# Reading a minibinder interface, edit by edit

The target is a catechol 2,3-dioxygenase-like lactoylglutathione lyase family enzyme from Pseudomonadota.

Target sequence: MLKSLRFGSNDVAKSRAFYDATFAALGVGPSTAPAEYPLILYTLPGGTRFLCGPARDGEVATHANGGTVIFEAPSQEAVTSWHAAGLANGGSDEGAPEPKPQARGAFGAYLRDPDGNKIAAYHGLGMD

Starting minibinder, 75 residues: SGNYTPKELAEIRNNAILIRHFGPRDAAEFLGIPPPEDANDPEALGKEILRRMKEKGLDMDEFFLLAHDYAKANQ

Modelled complex:
Amino acid sequence: MLKSLRFGSNDVAKSRAFYDATFAALGVGPSTAPAEYPLILYTLPGGTRFLCGPARDGEVATHANGGTVIFEAPSQEAVTSWHAAGLANGGSDEGAPEPKPQARGAFGAYLRDPDGNKIAAYHGLGMD
Amino acid sequence: SGNYTPKELAEIRNNAILIRHFGPRDAAEFLGIPPPEDANDPEALGKEILRRMKEKGLDMDEFFLLAHDYAKANQ
């Protein structure tokens, strides 16, 4: 069972704007960290914690080459809203919302967050 | 010791932010230290918290999660 995830950020205010908006599209509440605090926190369905903040070694944060995190979306509409919210809030496109052959037709989309971390949202992944 | 590195100064400042947000009584209770008589000296409590974090080997993320969960459980 995954207990927590932690991404690096080079600008926590940008990351908060991005993740507040994209997680809202998936039905997840806003970060519960104080607004001026340099770490953001989301509690995901099932109790998994998502954290984002400065690299713990104090260096410039980088994204993992080859790392991808996939979030479950409650509907196809949520995937589309998630993707649009990311593009509007400092993310970049890594795959438009559509059925994905690599996922047996599950409806998914891909983004990079403001620091280049690769993420996806899927509806119906692993069903059937 | 009276000198703080830049990283330690940032941690003291961040601890003061947590105290201002969650309340000095909850932070002091969590650490088992006397609460400040008023909330106007969060920097002094932030320094005490930093010292206690070092004693216990807690980093900033670990302390934040503990403080956040303590405050949430006591709302």
């Amino acid at each position: 069972m995954l207990k927590s995830l932690r991404f690096g950020s080079n600008d926590v205010a940008k990351s908060r704007a991005f993740y507040d908006a994209t997680f809202a599209a998936l039905g997840v509440g806003p970060s519960t960290a104080p607004a001026e605090y340099p770490l953001i926190l989301y509690t995901l369905p099932g109790g998994t914690r998502f954290l984002c903040g400065p690299a713990r070694d104090g260096e410039v944060a980088t994204h993992a080459n080859g790392g991808t995190v996939i979030f479950e979306a409650p509907s196809q509409e949520a995937v589309t809203s998630w993707h649009a919210a990311g593009l509007a809030n400092g993310g970049s496109d890594e795959g438009a919302p559509e059925p994905k052959p690599q996922a047996r037709g599950a409806f998914g989309a891909y983004l990079r967050d403001p620091d280049g971390n690769k993420i996806a949202a899927y509806h119906g992944l692993g069903m059937d | 010791s009276g000198n703080y590195t830049p990283k330690e100064l940032a941690e003291i400042r961040n601890n003061a932010i947590l105290i201002r947000h969650f309340g000095p009584r909850d932070a002091a209770e969590f650490l088992g230290i006397p609460p400040p008589e008023d909330a106007n000296d969060p920097e002094a409590l932030g320094k005490e918290i930093l010292r206690r974090m070092k004693e216990k080997g807690l980093d900033m993320d670990e302390f934040f999660l503990l403080a956040h969960d303590y405050a949430k459980a006591n709302q």

All structures and outcomes here are computed, so statements about binding describe the quality of a predicted interface, untested by experiment.

## The hydrophobic strand surface

The first step, Leu65→Lys in the binder's helix 4, ranks far lower than the start. Leu65 rests against the target's strand residues Leu41 and Leu51, whereas the lysine variant cannot be placed reliably on the target. Burying a charge between two leucines is probably too costly, and the nearby target Arg49 may repel it. The start remains the running best.

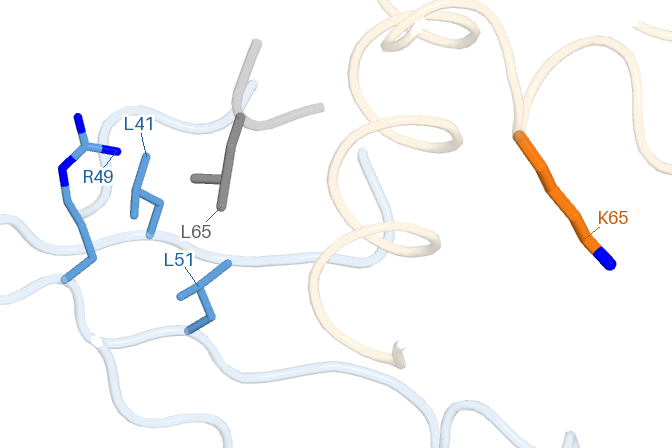
Leu65→Lys overlaid on the earlier pose, with the old side chain gray, the new one orange, and target Leu41, Arg49 and Leu51 blue. The close-ups each come from a single predicted structure, whose polar contacts are dashed; a bond that most other predictions lack is treated as absent in the text.

## Helix 1 and the target loop around Tyr37

With Leu18→Tyr and His21→Tyr together, the design is predicted to bind worse, and neither edit is kept. In helix 1, Leu18 touches target Pro34 and Tyr37, and His21 leans on the same proline. The variant has no dependable pose. Two tyrosines may crowd this loop, though their effects cannot be separated.

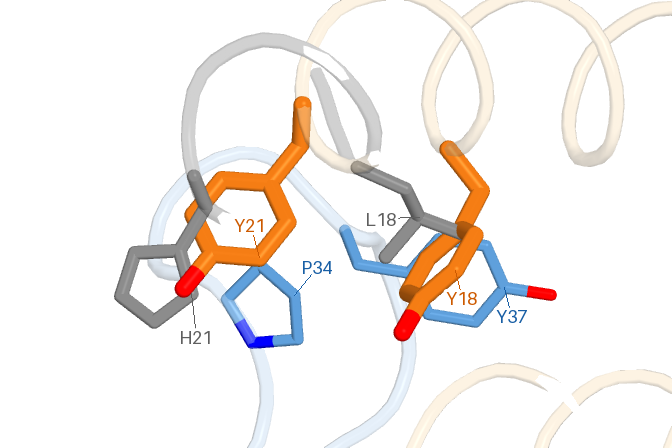
Leu18→Tyr and His21→Tyr beside target Pro34 and Tyr37.

Asn14→Ile ranks lower than the running best and is dropped. Asn14 lies against target Tyr37 and Pro38, and with isoleucine the model is unsure where the binder sits. Isoleucine branches close to the backbone, which may suit neither the helix nor the space beside these rings.

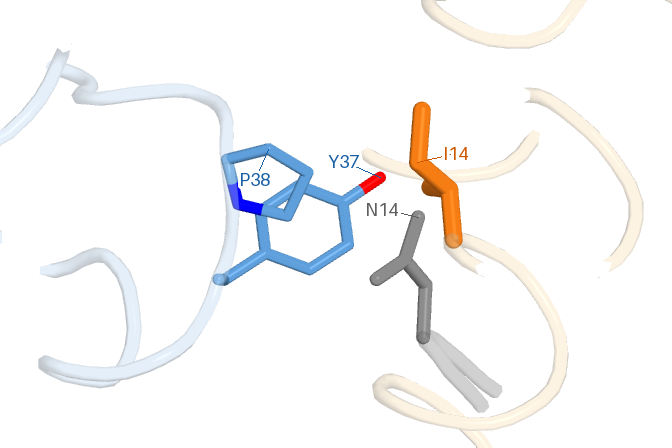
Asn14→Ile beside target Tyr37 and Pro38.

Pairing Asn14→Leu with Leu66→Lys leaves the ranking about level, so the start stays in place. Leu14 meets target Tyr37 and Pro38 as asparagine does, while position 66 in helix 4 has no lasting contact in either form. Elsewhere, binder Leu18, Met60 and Asp61 lose touch with target Pro34, Tyr37 and Leu39, respectively. Leucine's apparent acceptance suggests that isoleucine's problem is shape more than hydrophobicity.

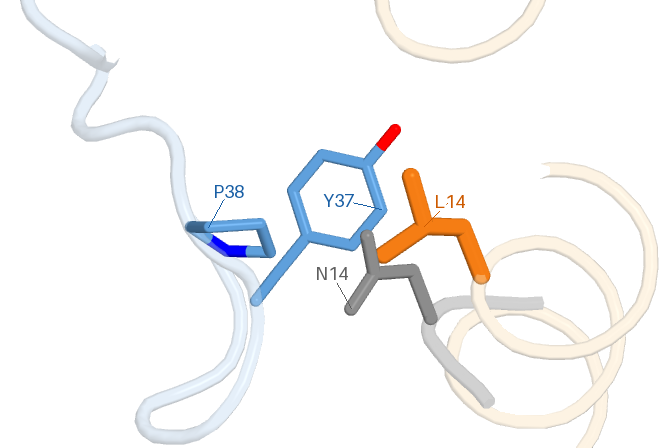
Asn14→Leu with target Tyr37 and Pro38.

Next come Asn15→Leu and Phe22→Tyr, both in helix 1. The pair ranks higher and becomes the running best. Phe22 only grazes target Pro34, but Tyr22 settles against it, a common pairing of aromatic ring and proline. Position 15 stays off the target, although leucine generally favors a helix more than asparagine does. Either edit could be responsible. Binder Asp61 also gains packing against target Arg6, while the contacts lost in the previous step disappear here too.

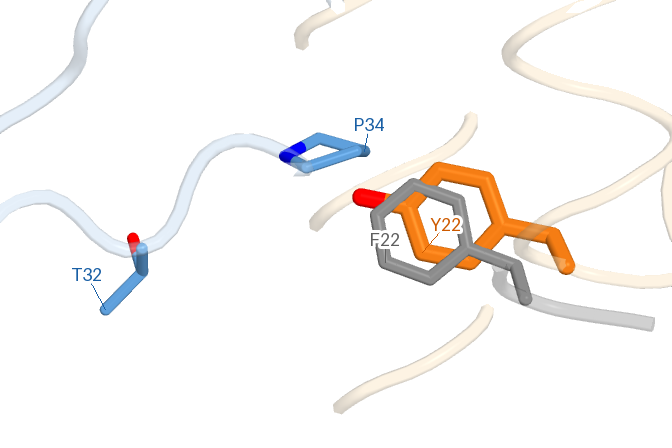
Phe22→Tyr near target Thr32 and Pro34.

## The target's arginines and the binder's periphery

Leu18→Arg with Asp69→Asn is far less likely to bind, by the model, and is set aside. In the running best, Leu18 contacts target Tyr37, and Asp69 in helix 4 forms a salt bridge with target Arg49. No reliable complex emerges for the variant. One edit puts a charge into a hydrophobic contact and the other takes a charge from an ion pair, so either could hurt.

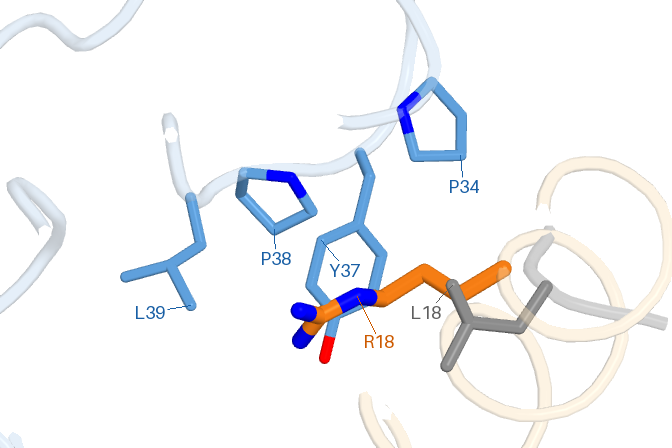
Leu18→Arg overlaid on the earlier pose, with target Pro34, Tyr37, Pro38 and Leu39.

Ala10→Glu makes no real difference to the ranking and is not carried forward. Neither side chain at this helix 1 position steadily engages the target, which probably explains why the added charge is tolerated.

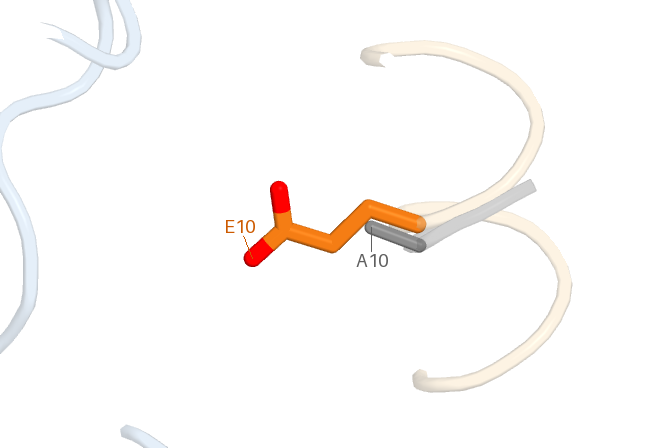
Ala10→Glu, with no target residue near enough to draw.

Combining Asp61→Tyr and Phe64→Ile in helix 4 gives far worse predicted binding, and the running best stands. Asp61 forms salt bridges with target Arg6 and Arg56, while Phe64 nestles among target Ala33, Pro34, Tyr37, Leu39 and Leu41. After the edits, the binder's placement is uncertain. Tyrosine lacks the negative charge and isoleucine lacks the broad ring, and both losses plausibly contribute.

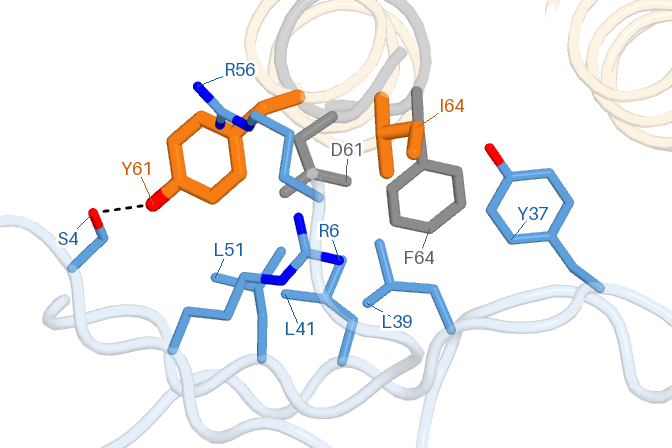
Asp61→Tyr and Phe64→Ile among target residues including Arg6, Tyr37, Leu39, Leu41 and Arg56.

Asp59→Glu, in the loop before helix 4, ranks about the same and is not adopted. Asp59 has a salt bridge to target Arg56, but the longer glutamate holds no steady contact. This bridge therefore seems dispensable, perhaps because binder Asp61 also pairs with that arginine.

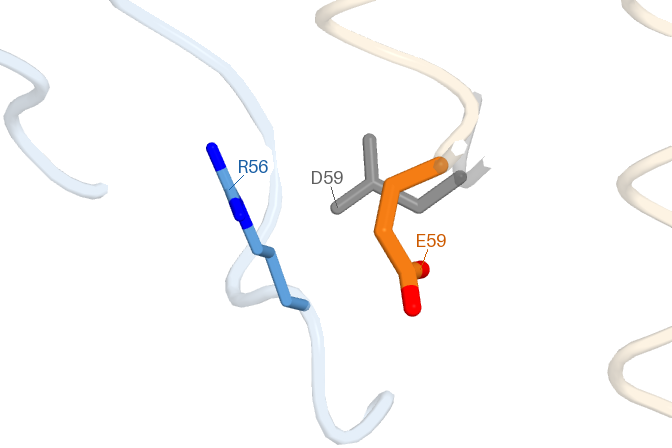
Asp59→Glu near target Arg56.

After Phe30→Ala in helix 2, the design is predicted to bind better and takes over as the running best. Neither residue has a persistent contact with the target, so the contacts at this position do not explain the gain. A change in how the binder's own helices fit together is one possibility.

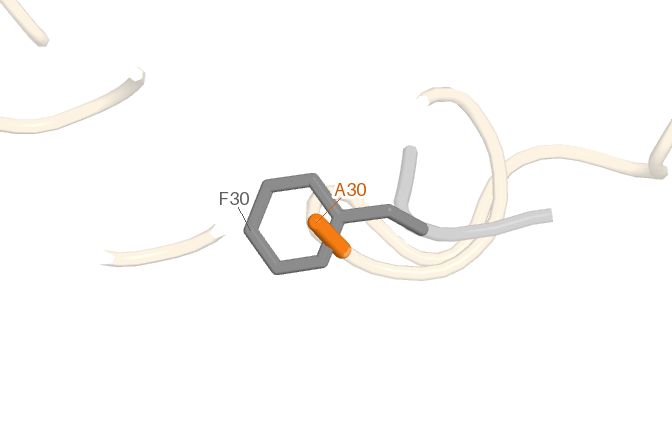
Phe30→Ala, with no target residue within drawing range.

## Around target Pro34 and Tyr37

The step combining Leu18→Trp and Met60→Val ranks far lower and is discarded. In the running best, both Leu18 and helix 4's Met60 touch target Tyr37; the variant yields no trustworthy pose. Tryptophan may be too bulky, and valine too short to replace methionine. Each Leu18 replacement so far comes with a second edit, so the case for leucine is only suggestive.

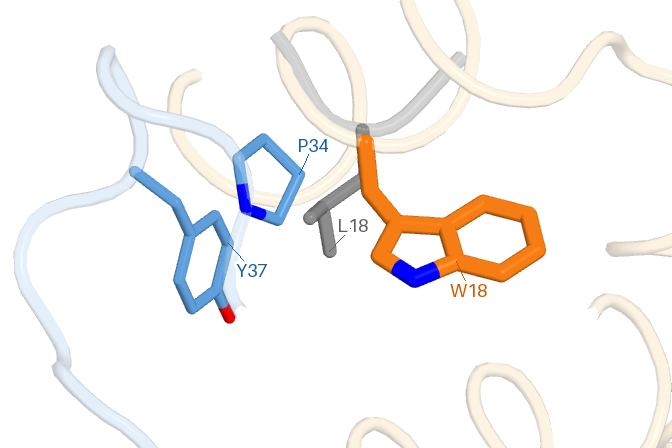
Leu18→Trp beside target Pro34 and Tyr37.

Tyr22→Leu is less likely to bind, by the model, so tyrosine stays. Leucine fails to maintain tyrosine's contact with target Pro34, and binder Phe64 loses that proline as well. Because this edit comes alone, it points directly to position 22, where an aromatic ring probably supplies the needed reach and flat surface.

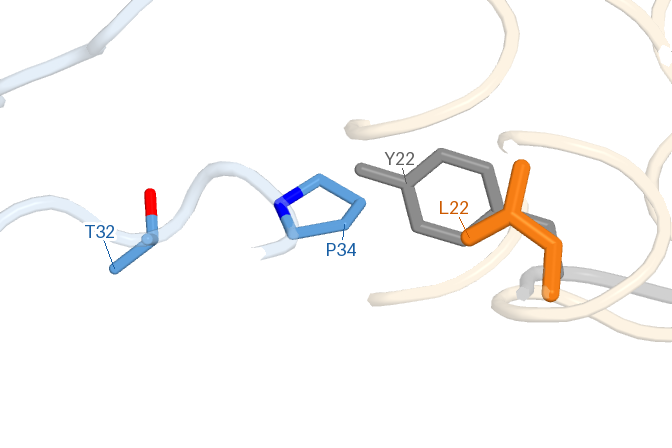
Tyr22→Leu near target Thr32 and Pro34.

## The middle of helix 4 and its surroundings

Phe64→Leu plus His68→Phe ranks far below the running best, and both edits are dropped. Leu64 merely brushes target Tyr37, Leu39 and Leu41, where phenylalanine fits closely. His68 hydrogen-bonds to target Thr32 and touches target Leu41, whereas Phe68, with no polar group, keeps neither interaction. New packing of binder Asp61 against target Leu51, and binder Leu65 against target Arg49, evidently does not compensate.

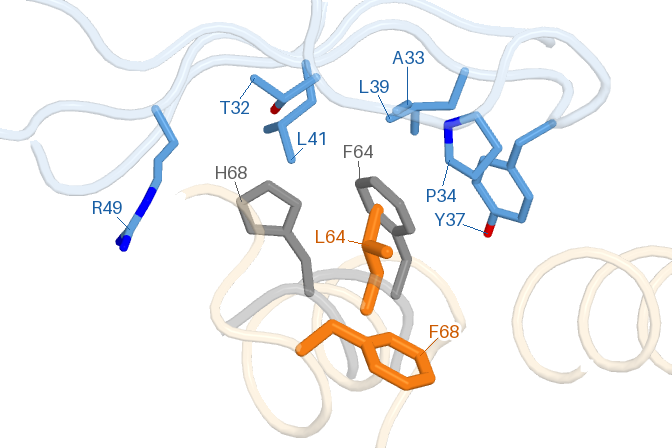
Phe64→Leu and His68→Phe with target residues including Thr32, Tyr37, Leu39 and Leu41.

With Ala30→Val in helix 2 and Ala67→Leu in helix 4, the design ranks higher, and both edits join the running best. Neither position makes steady contact with the target before or after, leaving the gain unexplained by their contacts. The larger hydrophobic side chains might fill space within the binder and support its binding face.

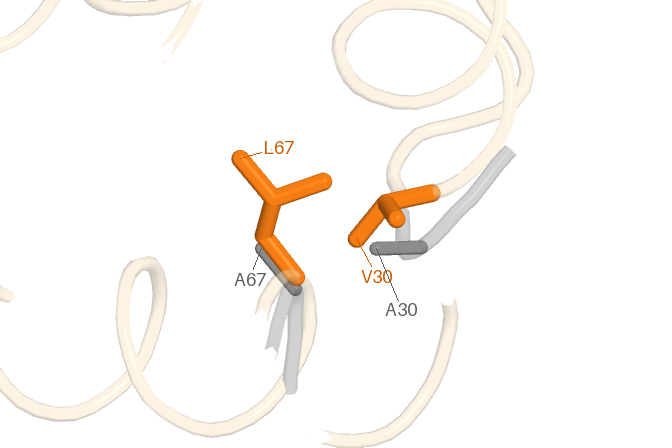
Ala30→Val and Ala67→Leu, with no target residue close enough to show.

His21→Val together with His68→Tyr is predicted to bind about as well, and the histidines are retained. Val21 still touches target Pro34. Tyr68, like histidine, hydrogen-bonds to target Thr32 and lies against target Thr32 and Leu41. Set beside Phe68, this suggests that the position suits a ring bearing a polar group.

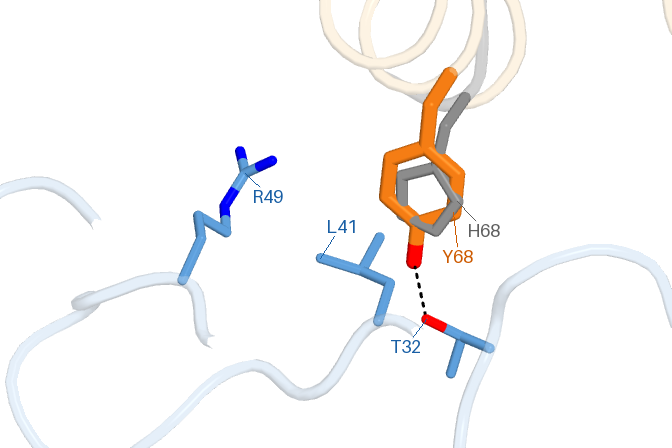
His68→Tyr with target Thr32, Leu41 and Arg49.

Phe64→Met and His68→Ser make the design far less likely to bind, by the model, and are not kept. Met64 preserves most of phenylalanine's contacts but loses target Pro34, as does binder Tyr22. Ser68 hydrogen-bonds to target Arg49, giving up target Thr32 and Leu41. Binder Asp61 and Leu65 again pick up target Leu51 and Arg49, respectively. Losing both rings probably loosens the fit against the target loop, though neither edit is isolated.

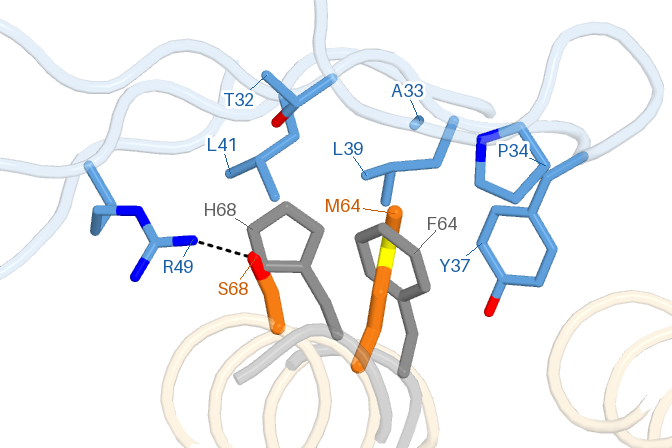
Phe64→Met and His68→Ser with target residues including Thr32, Pro34, Tyr37, Leu41 and Arg49.

## The whole interface

The best design overall differs from the start by Asn15→Leu, Phe22→Tyr, Phe30→Val and Ala67→Leu. It ranks far higher than the start, and its interface is predicted with confidence.

Final sequence: SGNYTPKELAEIRNLAILIRHYGPRDAAEVLGIPPPEDANDPEALGKEILRRMKEKGLDMDEFFLLLHDYAKANQ

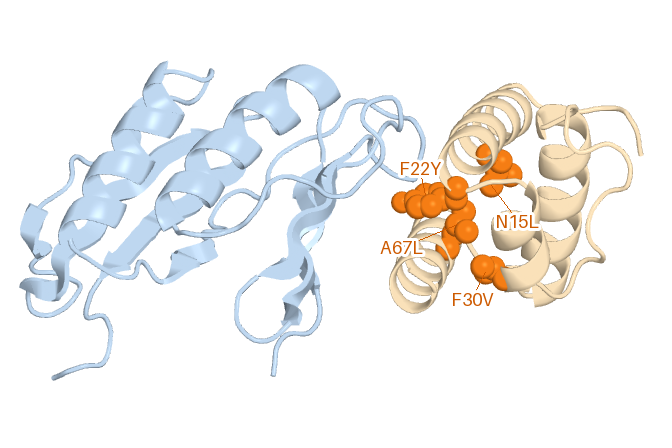
The final complex, with the target pale blue, the binder pale orange, and side chains that differ from the start as orange spheres.

On the binder's helix 4, the predictions favor a hydrophobic center: Phe64 between the target's loop and its Leu41, and Leu65 against target Leu41 and Leu51. Position 68 suits histidine or tyrosine, rings that can hydrogen-bond to target Thr32. Acidic residues flank this center, with Asp61 facing target Arg6 and Arg56, and Asp69 facing target Arg49. The bridge from binder Asp59 appears optional.

On helix 1, they favor a close fit to the target loop: asparagine or leucine at 14, Ile17 (never varied) and Leu18 against target Tyr37, and tyrosine at 22 against target Pro34. Away from the interface, alanine or valine at binder position 30 appears preferable to phenylalanine.

The predictions argue directly against lysine at binder position 65, isoleucine at 14 and leucine at 22. Less certainly, since the evidence comes from paired edits, they discourage bulky or charged residues at 18, removing the acids at 61 and 69, and giving up the ring at 64 or the polar ring at 68.